The target is a DUF3253 domain-containing protein from Acidisoma, or possibly one domain of it: MDELNGQVEATETAADAGAEKKLNSYEAAILLMVAKTEGGKSITPADVAMSLSENWRPVLHHVRAAARRLAEQGLIEILRHGKPVEPAAMKGVIRLRLKQSS

The starting binder is a nanobody: EVQLQASGGGLVQPGGSLRLSCAASGIIGTIVIWSWYRQAPGKQREVVATIVDDGRISYQDSVEGRFTISRDMAKNTVYLQMNSLKPEDTAVYFCNAVIRGDPVTLYWGQGTQVTVSS

Here is the predicted structure of the unmutated complex.
Amino acid sequence: MDELNGQVEATETAADAGAEKKLNSYEAAILLMVAKTEGGKSITPADVAMSLSENWRPVLHHVRAAARRLAEQGLIEILRHGKPVEPAAMKGVIRLRLKQSS
Amino acid sequence: EVQLQASGGGLVQPGGSLRLSCAASGIIGTIVIWSWYRQAPGKQREVVATIVDDGRISYQDSVEGRFTISRDMAKNTVYLQMNSLKPEDTAVYFCNAVIRGDPVTLYWGQGTQVTVSS
């Protein structure tokens, strides 16, 4: 068996190849804002909400839910007290940044 | 339709090198985030390296100094040069792109197997 050829064989095709996922406005806003934020810095859900709406407080829960979904996909990390936390354990005051800040 | 094609994986001995590439076709808009991820059997998928459209780069601590992410903006291609490979780097590697268009979209590429073994 040619185990060395696994990388180029049809059996190496990933299940998610070519899959498109359209981001809702909250997810898009988070990613675009963290992409512009200097390494090591973070933003808050309020920062994102304010970028989307003058009356931003009612949309905060949408931003927090979007952050959880992005963190579950490994695209961002959620911070409490400056430390990464699991998305399922996010509570209270949080901050957001691109995954893999050193 | 957008397609991400990842390649360059293989079997290599510890201490060896591989260069992965991931080319995007069908892009409408601007790629604002490129990321490389990996997933070992039984483990959660983890981000390895990220480059944003202004050139800022970040790495997972375990690969910093050994792996280098780069891109060719004219070819819509991201690369991962992997040096000093270790058995713990064994995983399926795949790329991800976030595209600023109308709407903003996220795409995942096909995985390519990297195996580091004596």
């Amino acid at each position: 068996m040619d185990e060395l050829n696994g990388q180029v064989e049809a059996t190496e095709t990933a299940a998610d190849a070519g899959a498109e996922k359209k981001l809702n406005s909250y997810e898009a806003a988070i990613l675009l804002m963290v992409a512009k934020t200097e390494g090591g810095k973070s933003i808050t859900p309020a920062d994102v909400a304010m970028s989307l709406s003058e009356n931003w407080r009612p949309v905060l829960h949408h931003v927090r839910a979007a952050a959880r979904r992005l963190a579950e996909q490994g695209l961002i990390e959620i911070l409490r007290h400056g430390k990464p936390v699991e998305p399922a354990a996010m509570k209270g005051v949080i901050r957001l940044r691109l995954k893999q800040s050193s | 339709e957008v397609q991400l094609q990842a390649s360059g994986g293989g079997l290599v001995q510890p201490g060896g090198s591989l260069r992965l590439s991931c080319a995007a076709s069908g892009i409408i808009g601007t790629i604002v985030i490129w990321s490389w991820y990996r997933q070992a059997p039984g483990k959660q998928r983890e981000v390895v390296a990220t480059i944003v459209d202004d050139g800022r780069i970040s790495y997972q601590d375990s690969v910093e100094g050994r792996f280098t992410i780069s891109r060719d903006m004219a070819k819509n291609t991201v690369y991962l040069q992997m040096n000093s490979l270790k058995p713990e780097d064994t995983a399926v590697y795949f790329c991800n792109a976030v595209i600023r268009g109308d709407p903003v979209t996220l795409y995942w590429g096909q995985g390519t197997q990297v195996t580091v073994s004596s």

The site takes in target strand G18 to K22, the helix bearing L31 and A35, and nearby loops. The nanobody's CDR3 pairs with the strand, CDR1 and CDR2 meet the helix, and the framework adds contacts around them. Numbering is sequential along each chain, with no antibody scheme.

Nothing here comes from the lab: both structures and outcomes are computed. Each round makes substitutions in the working design, the best one so far.

## Round 1: positions 106 and 107

If L106P and Y107K were made in CDR3, would binding suffer? Yes, it is predicted to, and no reliable pose emerges. Binder L106 had paired its backbone with target K21 and nestled against target L23 and L75, while Y107 hydrogen-bonded to target E20. Proline lacks a backbone NH and may disrupt the pairing, though either substitution could be responsible.

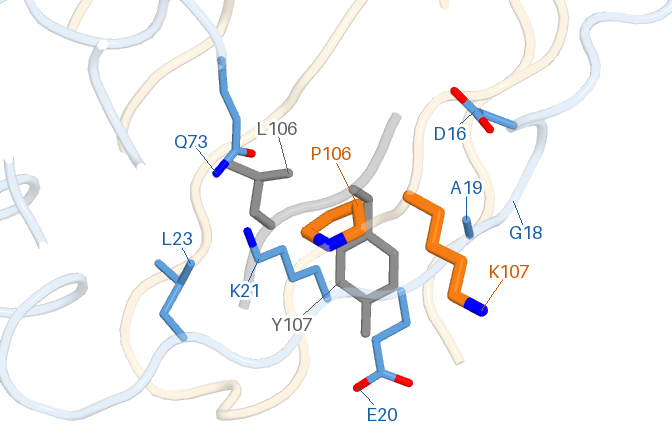
L106P and Y107K laid onto the earlier pose near target E20, K21 and L23, with old side chains gray, new ones orange and target residues blue. The close-ups each come from a single predicted structure, whose polar contacts are dashed; only those that persist from model to model count as bonds in the text.

## Round 2: position 105

After T105I, does the binder hold the target more or less avidly? More avidly, the prediction suggests. Threonine rested against target K22, whereas isoleucine lies against target E20, and binder Y59 gains a backbone hydrogen bond to target S101. Isoleucine's liking for strands may help in this setting. T105I joins the working design.

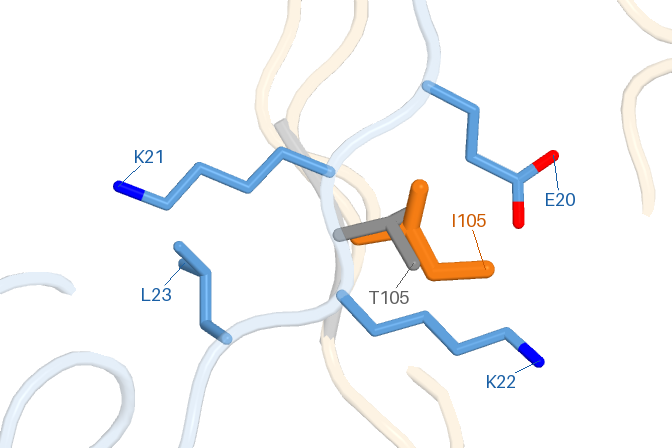
T105I beside target E20 to L23.

## Round 3: position 106

Is it true that L106E would impair recognition? True, by the prediction, and the complex has no dependable pose. Leucine sat against target K21, L23 and L75. Burying a charge beside those leucines is probably costly, so L106 stays.

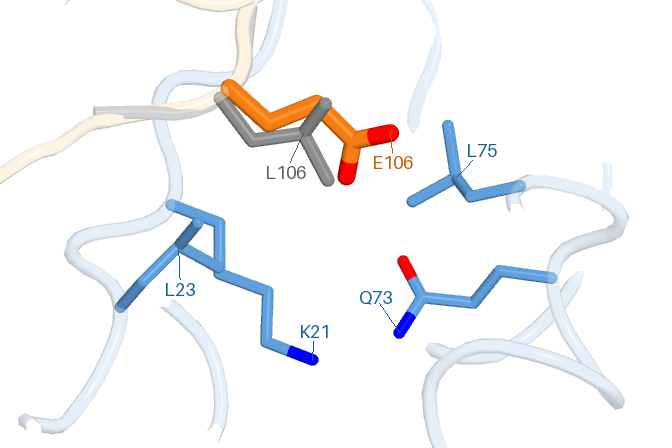
L106E laid onto the earlier pose near target K21, L23 and L75.

## Round 4: positions 52 and 105

Do V52T and I105T undermine the working design? Yes, predicted binding falls and the pose becomes uncertain. Binder V52, in CDR2, had grazed target A35 and L98, and I105 had touched target E20. The pair adds a hydroxyl by a nonpolar patch and undoes round 2, and the effects can't be separated.

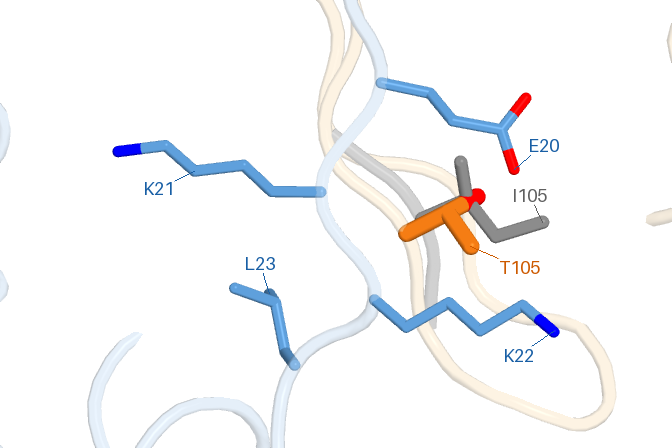
I105T beside target E20 to L23.

## Round 5: position 52

Would binding suffer with V52F? Yes, it is predicted to suffer badly, with no trustworthy pose. Valine's light contact with target A35 and L98 might suggest space to fill, but an aromatic ring is probably too large for it.

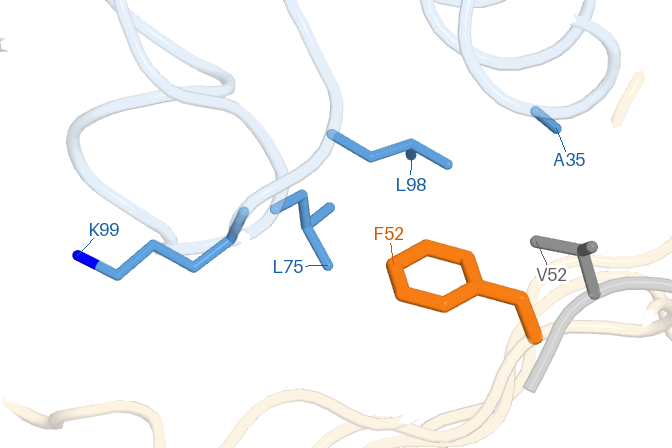
V52F near target A35, L75, L98 and K99.

## Round 6: positions 54 and 103

With D54G in CDR2 and P103S in CDR3, is the grip tighter or looser? Tighter, as modelled. Glycine gives up aspartate's faint contact with target A35, and serine touches target K22 as proline did. Binder R56 newly reaches target G39 and the backbone of V34, while the Y59 bond and I105 contact from round 2 disappear. Freer loops may settle better, but neither substitution can be credited alone. Both are kept.

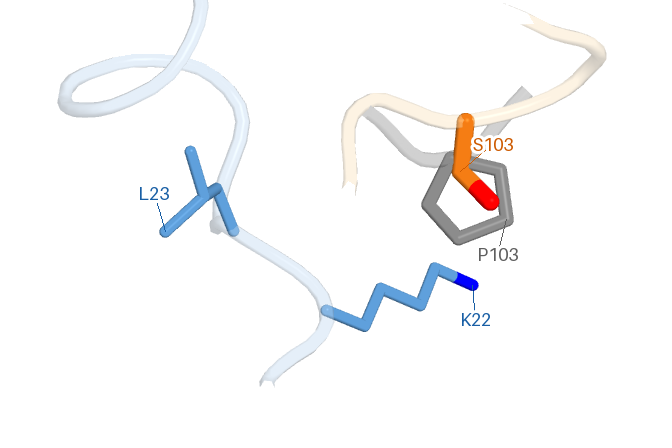
P103S beside target K22 and L23.

## Round 7: position 33

I33V would impair recognition: true or false? True, and the predicted loss is large. This CDR1 isoleucine lay against target L31 and A35, but valine only brushes A35. Although binder I105 picks up target K22, a single missing carbon seems to spoil the fit against the helix.

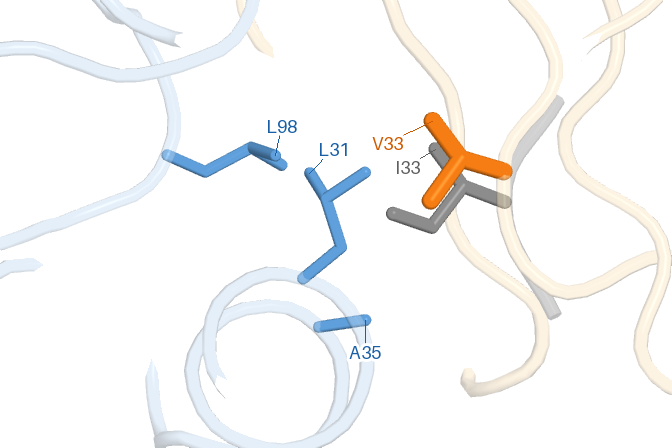
I33V near target L31, A35 and L98.

## Round 8: position 58

Does S58T in CDR2 undercut what already works? No, it is predicted to build on it. Both serine and threonine touch target Q100, and binder R100 is no longer close to the like charge of target K36. The contacts don't clearly explain the gain. S58T is carried forward.

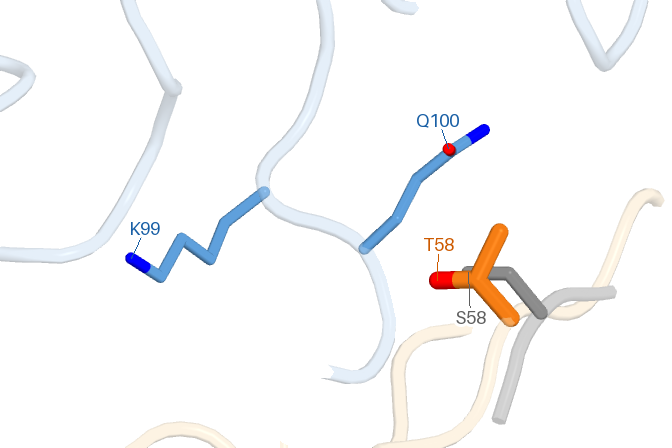
S58T beside target K99 and Q100.

## Round 9: positions 100, 106 and 107

If CDR3 took R100K, L106I and Y107S, would binding suffer? No, it is predicted to improve. Lysine keeps arginine's contact with target L32. Isoleucine preserves the backbone pairing with target K21 and touches target L23, L31 and L75, where leucine had lately held only L75. Serine just skims target A19 and E20, retreating from tyrosine's contact with E20.

Elsewhere, binder V2 and Q39 gain hydrogen bonds to target E20 and T13, binder V104 reaches target L32, and binder I33 loses target L31. Fuller hydrophobic contact is a plausible cause, though no substitution is isolated. All three enter the working design.

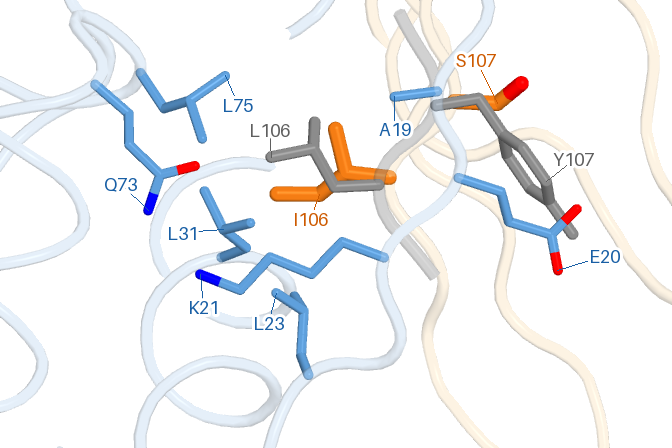
L106I and Y107S among target A19, E20, K21, L23, L31 and L75.

## Round 10: positions 33 and 107

After I33L and S107L, is binding more or less avid? Much less, the prediction says. Leucine at 33 leaves target A35 and only grazes target L98. Leucine at 107 leans on target E20, but the hydrogen bonds from binder V2 and Q39 vanish. Alongside round 7, this hints that shape matters at 33, although 107 may contribute.

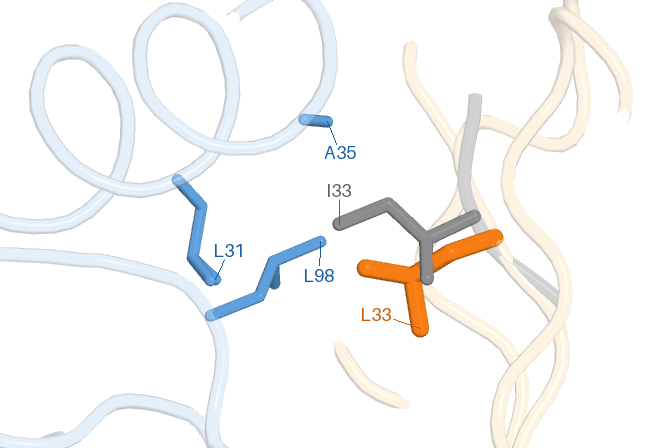
I33L near target L31, A35 and L98.

## Round 11: positions 33 and 107

Is it true that I33S and S107Y would impair recognition? Yes, severely in the prediction. Serine loses isoleucine's hold on target A35. Tyrosine returns to target E20, while binder V2 loses its bond there and binder R45 loses contacts with target T13 and Q73. Earlier working designs carried Y107, so suspicion falls mainly on the small, polar residue at 33.

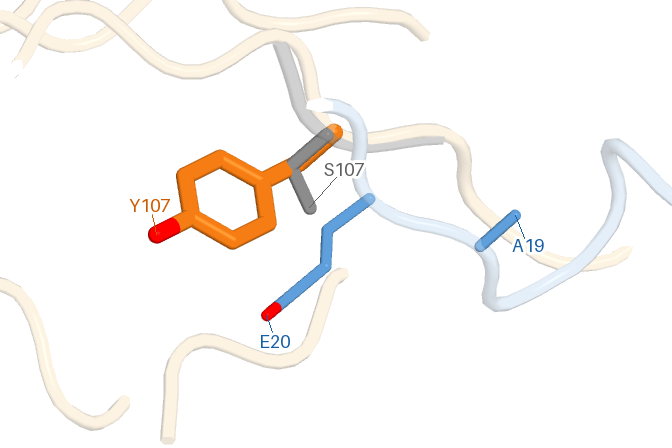
S107Y beside target A19 and E20.

## Round 12: positions 30 and 105

Do T30S and I105T undermine the working design? No, predicted binding keeps pace. CDR1 position 30 has no lasting target contact either way. Threonine at 105 hydrogen-bonds to target E20 and adds contact with target K21 and K22, but binder V2 loses its bond to E20, and framework contact with target T13 thins. Isoleucine's earlier advantage may depend on context. The working design is unchanged.

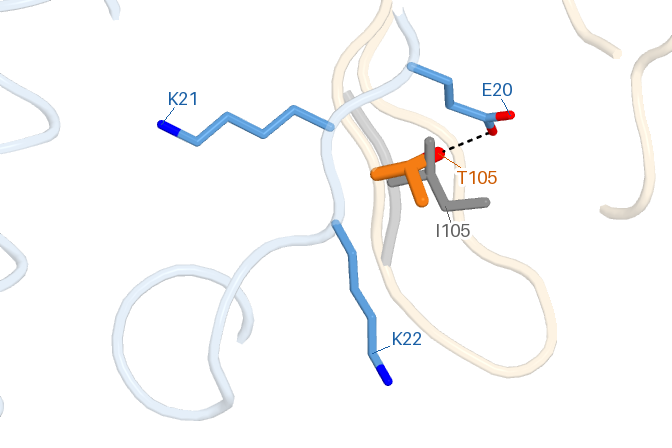
I105T beside target E20, K21 and K22.

## Round 13: positions 56 and 105

Would R56F and I105L cost the binder anything? Yes, weaker binding is expected. The CDR2 arginine donated hydrogen bonds to the backbone of target V34 and T37, at the helix's end. Phenylalanine can't, and instead lies against target G39 and G40. Leucine at 105 keeps target E20 and adds K22, while binder Q39 loses target T13. The missing arginine bonds are a likely cause.

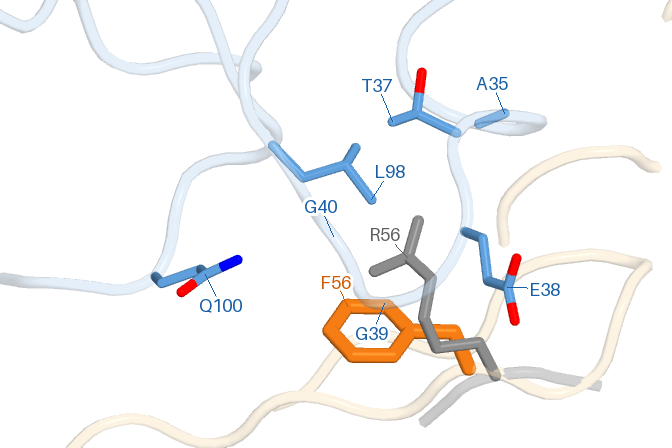
R56F near target T37, E38, G39 and G40.

## Round 14: positions 56, 96 and 105

With R56S, N96D and I105Y, does the binder hold on more or less avidly? Far less, as computed. Serine loses arginine's bonds and hardly reaches target E38 and G39. In CDR3, aspartate drops asparagine's slight contact with target L75, and tyrosine stays against target E20. The pose shifts, and binder R45 loses its salt bridge to target D16. Blame can't be pinned on one substitution.

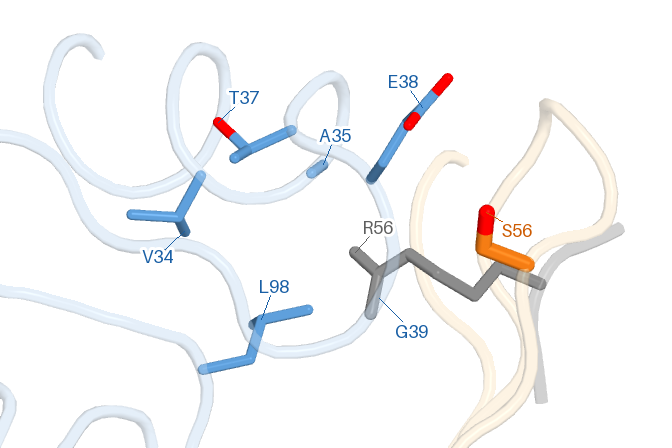
R56S near target V34, T37, E38 and G39.

## Round 15: position 56

R56I would impair recognition: true or false? True, with a large predicted drop. Isoleucine touches target E38 but can't bond to the backbone of V34 or T37, and binder contacts with target L32 and T13 also slip. This lone substitution supports the idea that arginine's reach and hydrogen bonding anchor CDR2.

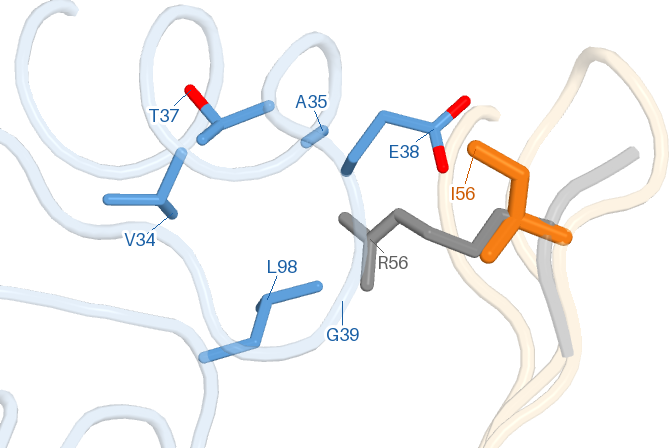
R56I near target V34, T37, E38 and G39.

## Round 16: positions 32, 103 and 104

Do V32I, S103A and V104G erode what already works? Yes, predicted binding falls sharply. In CDR1, isoleucine keeps target L32 and adds L31. Alanine gives up serine's faint contact with target K22. Glycine retains the backbone pairing with target L23 but loses valine's packing against target L23, A28 and L32, probably leaving a hydrophobic gap.

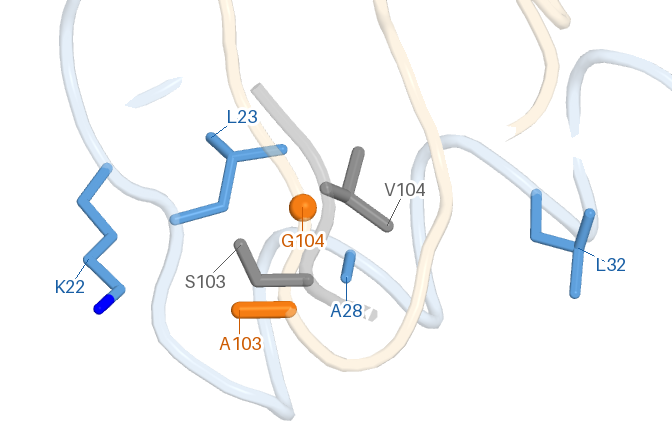
V104G and S103A near target K22, L23, A28 and L32.

## Round 17: position 104

If only V104A were made, would binding suffer? Yes, the prediction is weaker. Alanine keeps the backbone pairing and still touches target L23 and A28, but falls short of target L32. As glycine hinted, side-chain bulk seems to matter here.

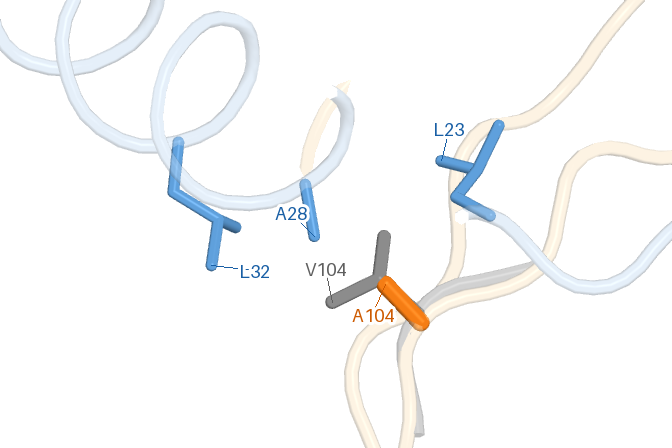
V104A near target L23, A28 and L32.

## What this target wants

The best design comes from round 9 and carries D54G, S58T, R100K, P103S, T105I, L106I and Y107S. Its predicted binding is far better than the start's, with a confidently modelled interface: EVQLQASGGGLVQPGGSLRLSCAASGIIGTIVIWSWYRQAPGKQREVVATIVDGGRITYQDSVEGRFTISRDMAKNTVYLQMNSLKPEDTAVYFCNAVIKGDSVIISWGQGTQVTVSS

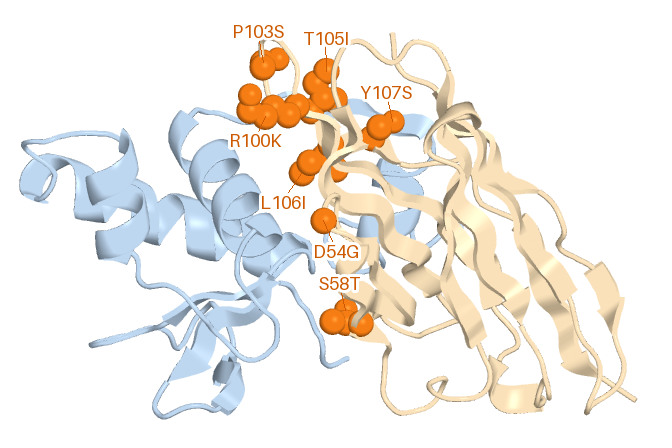
The final complex, with the target pale blue, the binder pale orange and side chains that differ from the start as orange spheres.

The predictions favor a CDR3 that pairs its backbone with target K21 and L23 and sets branched hydrophobic side chains beside the strand. That means valine at binder 104, against target L23, A28 and L32, and isoleucine or leucine at 106, against target L23 and L75. Binder 105 appears more forgiving, accepting isoleucine or, in some settings, threonine.

Along the target helix, they favor isoleucine at binder 33 and a compact valine at 52, both facing A35, with arginine at 56 bonding to the backbone of V34 and T37. Framework residues Q39 and R45 add polar contacts to the target's E12, T13 and D16, and these often fade in weaker variants.

The predictions argue against shrinking binder 104, placing a negative charge or probably a proline at 106, crowding 52 with a ring, and replacing I33 or R56.